Interviewer: The target is a DUF2147 domain-containing protein from Terriglobus roseus: MRVFGAASLLLMCGFLQLSTNVVRAQQNGILGYWKEPGGSVIHVATCGKDVCATLAAISPTAPGRVDNNNPDAGLRTRSLCGLRLGEGFQMVNPTKAEDGKLYDPKSGRTYNGRMESHGDVLSLRGYVGISLLGRTEKWNRTSETAVCKQ

The starting design is a 94-residue minibinder: DDDDGSPFSRVARRIARALVDAAEEATGEPLSRKQKRAILAVVKQAIREELGIEDAGDDDASGVRDEARAVKRFFQRLGFDAPFVYDRLDRLIN

In silico complex, binder last:
Amino acid sequence: MRVFGAASLLLMCGFLQLSTNVVRAQQNGILGYWKEPGGSVIHVATCGKDVCATLAAISPTAPGRVDNNNPDAGLRTRSLCGLRLGEGFQMVNPTKAEDGKLYDPKSGRTYNGRMESHGDVLSLRGYVGISLLGRTEKWNRTSETAVCKQ
Amino acid sequence: DDDDGSPFSRVARRIARALVDAAEEATGEPLSRKQKRAILAVVKQAIREELGIEDAGDDDASGVRDEARAVKRFFQRLGFDAPFVYDRLDRLIN
Repeated sequence: MRVFGAASLLLMCGFLQLSTNVVRAQQNGILGYWKEPGGSVIHVATCGKDVCATLAAISPTAPGRVDNNNPDAGLRTRSLCGLRLGEGFQMVNPTKAEDGKLYDPKSGRTYNGRMESHGDVLSLRGYVGISLLGRTEKWNRTSETAVCKQ
Repeated sequence: DDDDGSPFSRVARRIARALVDAAEEATGEPLSRKQKRAILAVVKQAIREELGIEDAGDDDASGVRDEARAVKRFFQRLGFDAPFVYDRLDRLIN
């Protein structure tokens, strides 16, 4: 029982520790489901070469379910559920995407956008002109299920 | 809406220069020409939306104050976190 027995005991302990660490590392990126401060759930995912953000669930307290503040009158009756709110983000690394566009249905405004995650917090910066002219929102990672279908 | 000779355009350029100066002071680096043009465009948009005017600006001290106040309101309504910019706009207002 020279090499085989000792190696088996070490491998058993190592596997348990490694499995825990691998799961934690994979949960740090920008992709996944995020809850914004108003209570709606956003799905951040790849879309072709880009990263997109899609409304996956509307907060129960949201004031409405249609895009009635859109500047294009032809779009004002479209459903918010499943709407693409963010598009064109360029992945820099697993925790960061830049140079995207963010649509805010409350105001009907589109901003330049970038996003960065730190663990279970996603920082979204929407800005006009230069990044100094903007604001950052913080979204929390969630396991809530997408309920918007189509 | 690129009328360089209008009172609206002159006031917008004065406000945009003040914002460029504030941004360069805050970062310690010069802005690019593209970034300066983007700031001018945002200033013009802010004035139009807050005051509903395109060509009706007066470029004396009172006109600059009213339009700087409009730009500040615009950024505040959007919730922008730009304290150095707000301080510079206050100098134009006061």

How does it sit?

Designer: All structures and binding outcomes here are computed predictions, not measurements. The binder's L31, Q35, A38, I39 and V42, mostly in helix 2, lie along the target's V128, G129 and I130. Helix 3 and the following loop meet the target's strands around Y111 and R135. The binder's E49 and D81 form salt bridges with the target's R109 and R125, respectively. Throughout, residues numbered above 100 are the target's, and the others are the binder's.

Interviewer: Each step is compared with the best design so far, the parent. What about I to L at position 39, with V to H at position 42?

Designer: Predicted binding is weaker. Both sit in helix 2. L39 loses isoleucine's contact with I130 and only grazes L133, while H42 still meets V128. A polar ring may suit that greasy neighbor poorly, but either swap could be responsible.

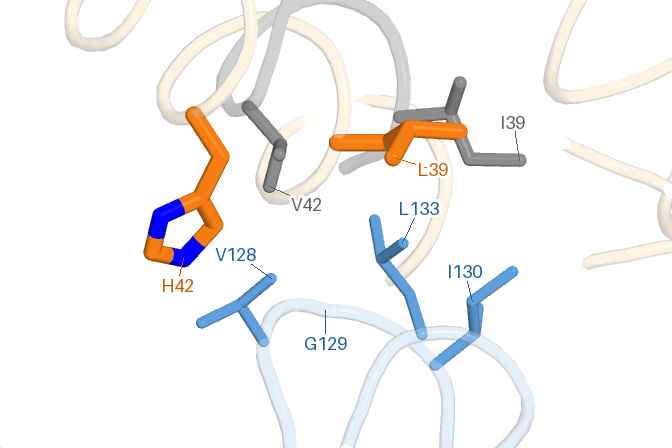
V to H at position 42 and I to L at position 39 near the target's V128, G129, I130 and L133, with old side chains gray, new ones orange and target residues blue. Throughout, dashed lines are the polar contacts of just the one model drawn; some don't hold up in repeat predictions, and the text doesn't count them.

Interviewer: Next, A to T at position 38 and E to W at position 49?

Designer: The modelled interface deteriorates sharply. T38 rests against G129 as alanine does. Further along helix 2, W49 still reaches R109, but a neutral ring cannot make glutamate's salt bridge. That loss is a plausible cause, though the swaps aren't separated.

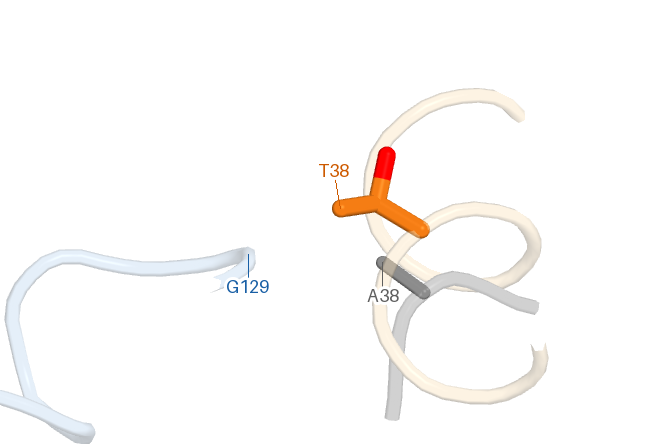
A to T at position 38, beside the target's G129.

Interviewer: And A to K at position 26, with R to K at position 65?

Designer: Predicted binding is stronger, so this becomes the parent. Neither position, in helices 1 and 3, touches the target consistently before or after. L78 gains a contact with Y111, but the contacts don't explain how these swaps help.

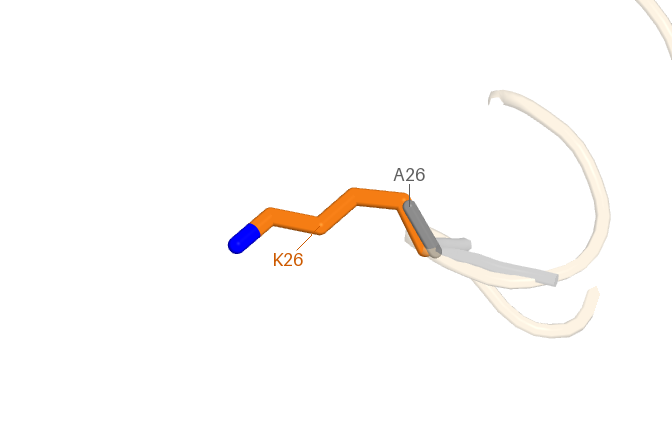
A to K at position 26, with no target residue close enough to draw.

Interviewer: What happens with L to V at position 31 and L to Y at position 78?

Designer: The design is much less likely to bind, by the model. Loop residue V31 sits closer to I130. In helix 3, Y78 keeps the backbone hydrogen bond to R135, adds a hydrogen bond to R109 and reaches S107, but leaves Y111. A38 and I39 also lose their contacts, so the larger ring may be displacing helix 2.

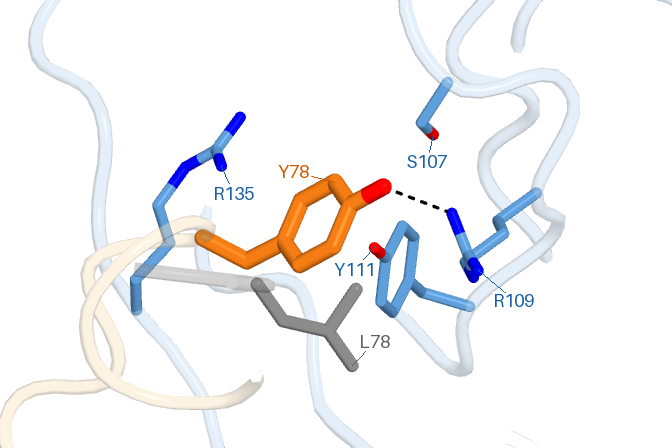
L to Y at position 78, with the target's S107, R109, Y111 and R135.

Interviewer: How about V to Y at position 42, with F to L at position 74?

Designer: Predicted binding is greatly reduced. Y42 extends beyond V128 to Y111, and L74, in helix 3, keeps phenylalanine's contact with R109. Meanwhile, A38 leaves G129 and the D81 salt bridge disappears. Position 42 may lack room for a ring, which would fit histidine too, though neither is tried alone.

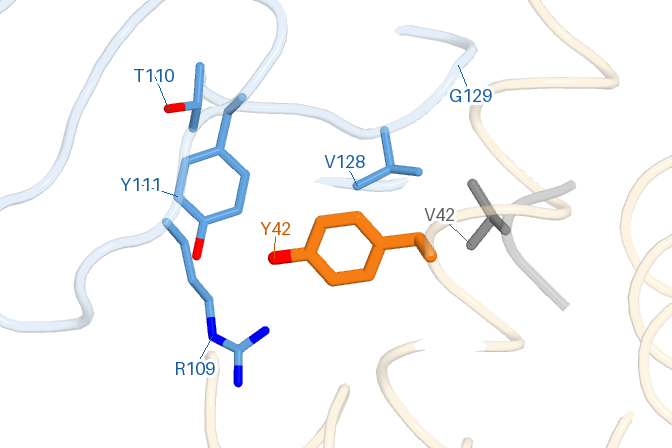
V to Y at position 42, near the target's R109, Y111 and V128.

Interviewer: Now V to A at position 11 and F to A at position 80?

Designer: The modelled interface improves, and both swaps carry forward. Position 11, in helix 1, stays away from the target. In the loop, F80 lies against Y111, V128, L133 and G134, whereas A80 only brushes G134. The lost contacts don't explain a gain. R77 does move away from the similarly positive R109, which might relieve repulsion, but neither swap can take the credit alone.

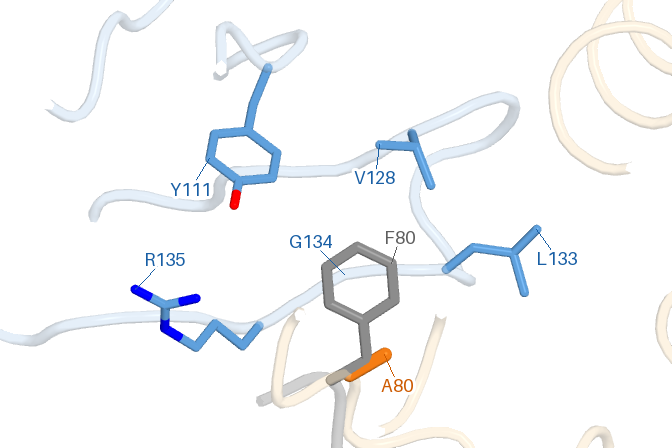
F to A at position 80, with the target's Y111, V128, L133 and G134.

Interviewer: What of A to E at position 82, with R to A at position 88?

Designer: The pair is predicted to be beneficial and joins the parent. In the loop, E82 lies against L132, which alanine scarcely reaches, and neighboring D81 gains a hydrogen bond to the backbone of T136. Position 88, in helix 4, has no lasting target contact either way. Both swaps make the binder more negative, which may suit this arginine-rich site.

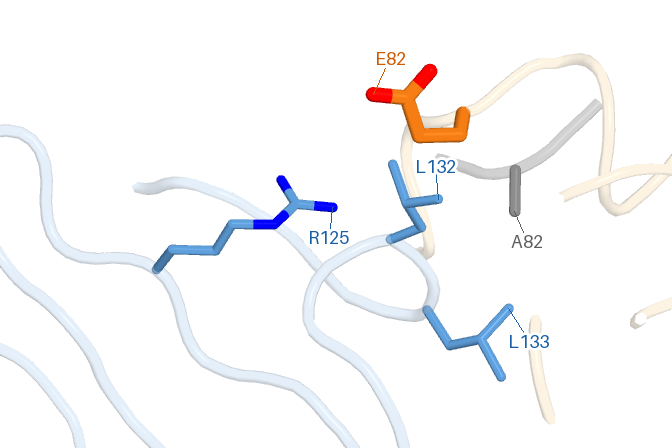
A to E at position 82, near the target's R125, L132 and L133.

Interviewer: Then G to D at position 79 and D to N at position 81?

Designer: Predicted binding is far weaker. D79 leans on R135, which glycine only skims. N81 preserves the backbone-to-backbone hydrogen bond with G134, but loses the R125 salt bridge, the T136 hydrogen bond and the R135 contact. E82 pairs with R125 instead, without rescuing the design. Aspartate's charge probably matters, although replacing glycine could also strain the loop.

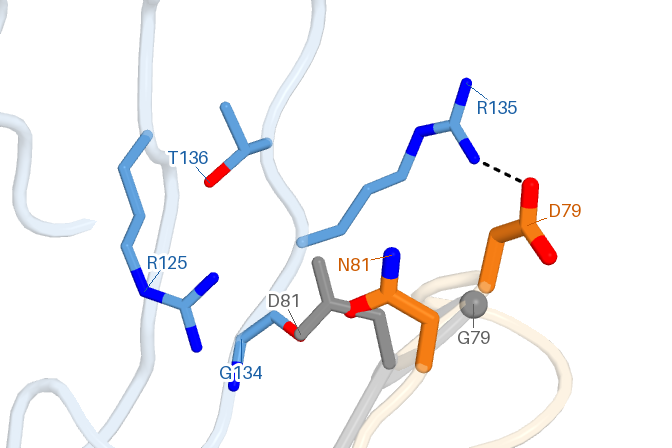
D to N at position 81 and G to D at position 79, with the target's R125, G134, R135 and T136.

Interviewer: What about I to V at position 39, with E to Y at position 82?

Designer: Predicted binding is essentially unchanged, so the parent stays. V39 keeps the I130 contact, perhaps because valine branches near the backbone like isoleucine and unlike leucine. Y82 retains L132 and also lies against R125, suggesting that position 82 needn't be charged.

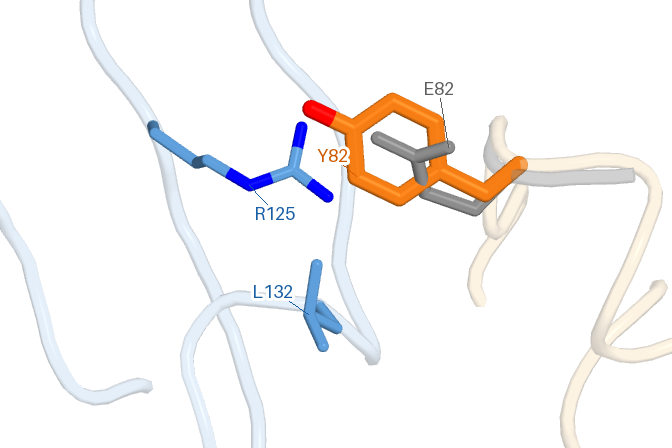
E to Y at position 82, beside the target's R125 and L132.

Interviewer: And L to M at position 31, with D to F at position 81?

Designer: The modelled interface deteriorates badly. M31 grazes I130 just as leucine does. F81 settles against L133 and G134, but gives up the salt bridge and both hydrogen bonds. Greasy contact seems a poor substitute for those polar links.

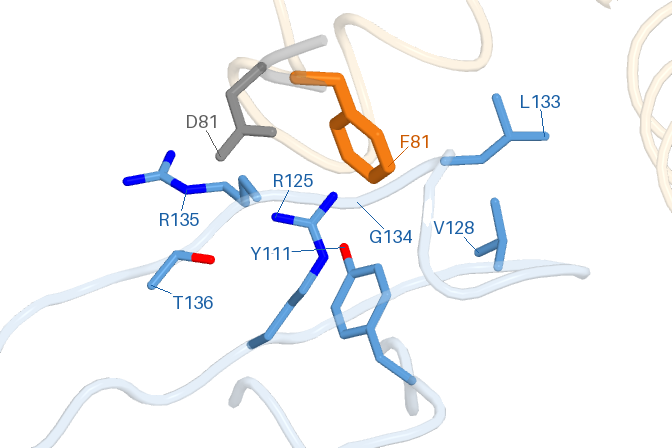
D to F at position 81, with the target's R125, L133, G134 and T136.

Interviewer: Suppose it's L to A at position 31 and L to A at position 78?

Designer: Binding becomes much less likely, by the model. A31 loses an already faint contact with I130. A78 drops the backbone hydrogen bond to R135 and hardly reaches Y111. I suspect position 78, where leucine's bulk may help hold the backbone in place.

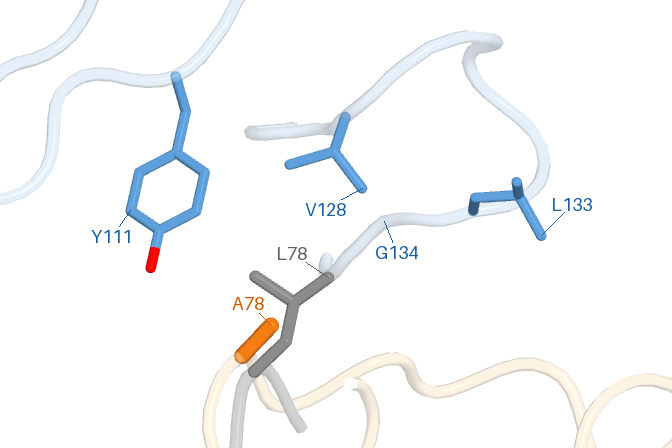
L to A at position 78, near the target's Y111, V128, L133 and G134.

Interviewer: Next, L to N at position 31 and A to K at position 38?

Designer: These swaps are predicted to be neutral, and neither is kept. N31 still brushes I130, and K38 still rests against G129. Tolerance of lysine suggests position 38 has room, which points more toward E49 in the earlier step that pairs threonine with tryptophan.

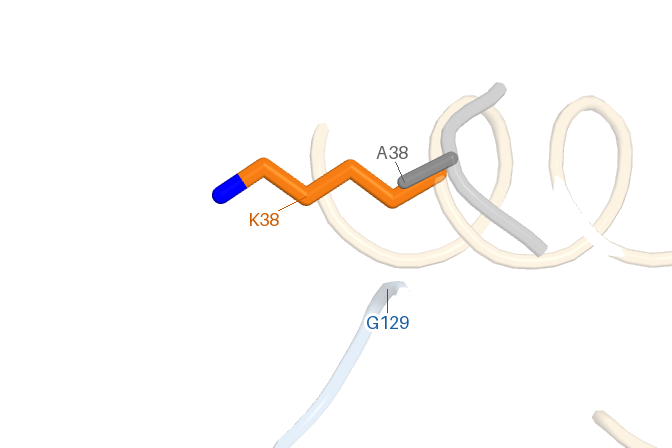
A to K at position 38, beside the target's G129.

Interviewer: How about L to W at position 78, with V to Y at position 85?

Designer: The combination is predicted to be strongly deleterious. W78 keeps the backbone hydrogen bond and spreads from Y111 across Y127, V128 and L133 to R135. In helix 4, Y85 presses against L132 and L133, which valine only skims. Yet A38 and I39 lose their contacts, as with Y78, so extra bulk may again be shifting helix 2.

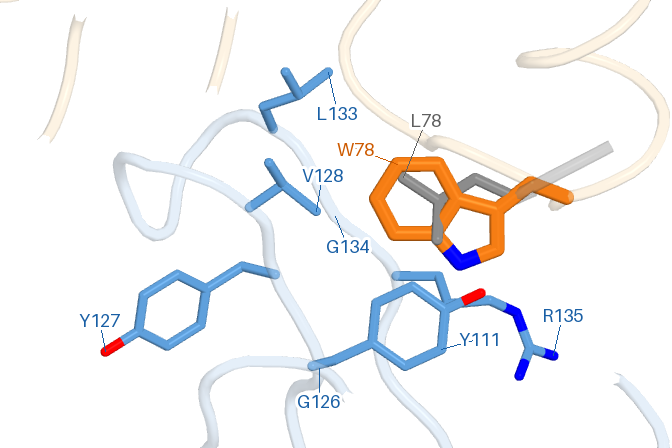
L to W at position 78, with the target's Y111, Y127, V128, L133 and R135.

Interviewer: And L to F at position 31, with E to Q at position 82?

Designer: Predicted binding stays about level, and the parent stands. F31 makes fuller contact with I130, while Q82 touches L132 and R125 only lightly. The changes could offset each other, but earlier steps also suggest that both positions are permissive.

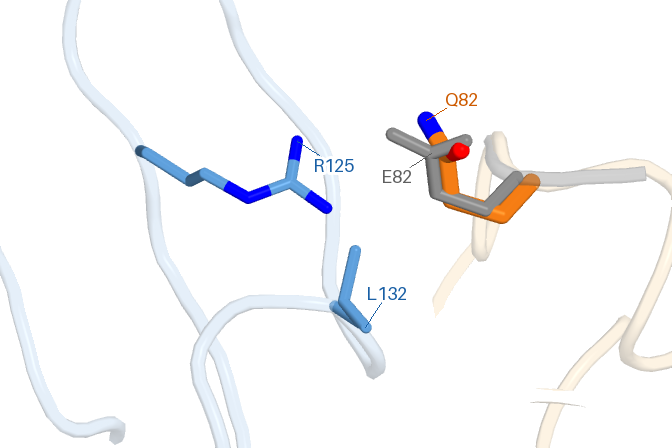
E to Q at position 82, near the target's R125 and L132.

Interviewer: What about L to I at position 78, with D to H at position 81?

Designer: Predicted binding is reduced. I78 keeps Y111 and the backbone hydrogen bond, and adds R109 and V128. H81 loses aspartate's salt bridge and hydrogen bonds, merely grazing G134, while E82 again pairs with R125. Position 81 is the likelier cause, though isoleucine isn't tested separately.

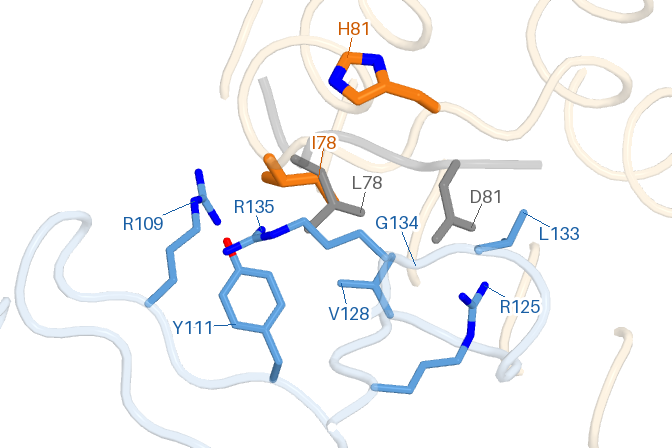
L to I at position 78 and D to H at position 81, with the target's R109, Y111, R125, V128, G134 and R135.

Interviewer: Which design comes out best overall?

Designer: The one carrying A11, K26, K65, A80, E82 and A88. Its predicted binding is far stronger than the starting design's, and its interface is modelled with confidence.

Its sequence is: DDDDGSPFSRAARRIARALVDAAEEKTGEPLSRKQKRAILAVVKQAIREELGIEDAGDDDASGVKDEARAVKRFFQRLGADEPFVYDALDRLIN

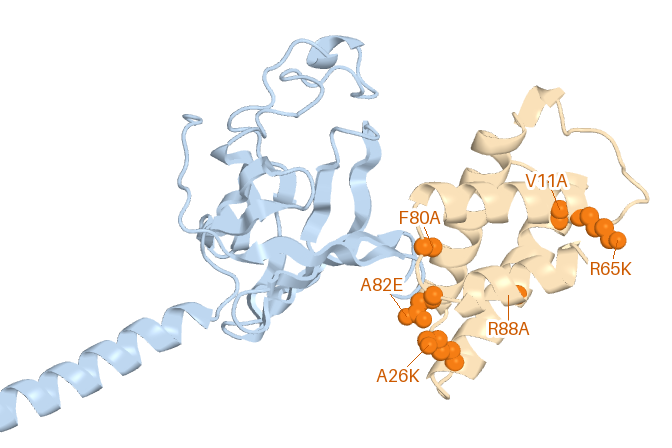
The whole final complex, with the target pale blue, the binder pale orange and side chains that differ from the start as orange spheres.

Interviewer: So what does this target want from a binder?

Designer: Every step pairs swaps, so these preferences are inferences. The predictions favor aspartate at binder position 81, linking to the target's R125, G134 and T136, and glutamate at 49, opposite R109. They favor leucine at 78, lying against Y111 while its backbone bonds to R135.

Along the target's V128 to L133, they favor a close, largely hydrophobic fit: valine at 42, isoleucine or valine at 39, with Q35, A38, F75 and F84 completing the surface. Alanine suffices at 80, and positions 31 and 82 accept varied side chains.

They argue against removing the acids at 49 and 81, shrinking 78 to alanine, or putting rings at 42 or 78, where added contacts can come with losses elsewhere.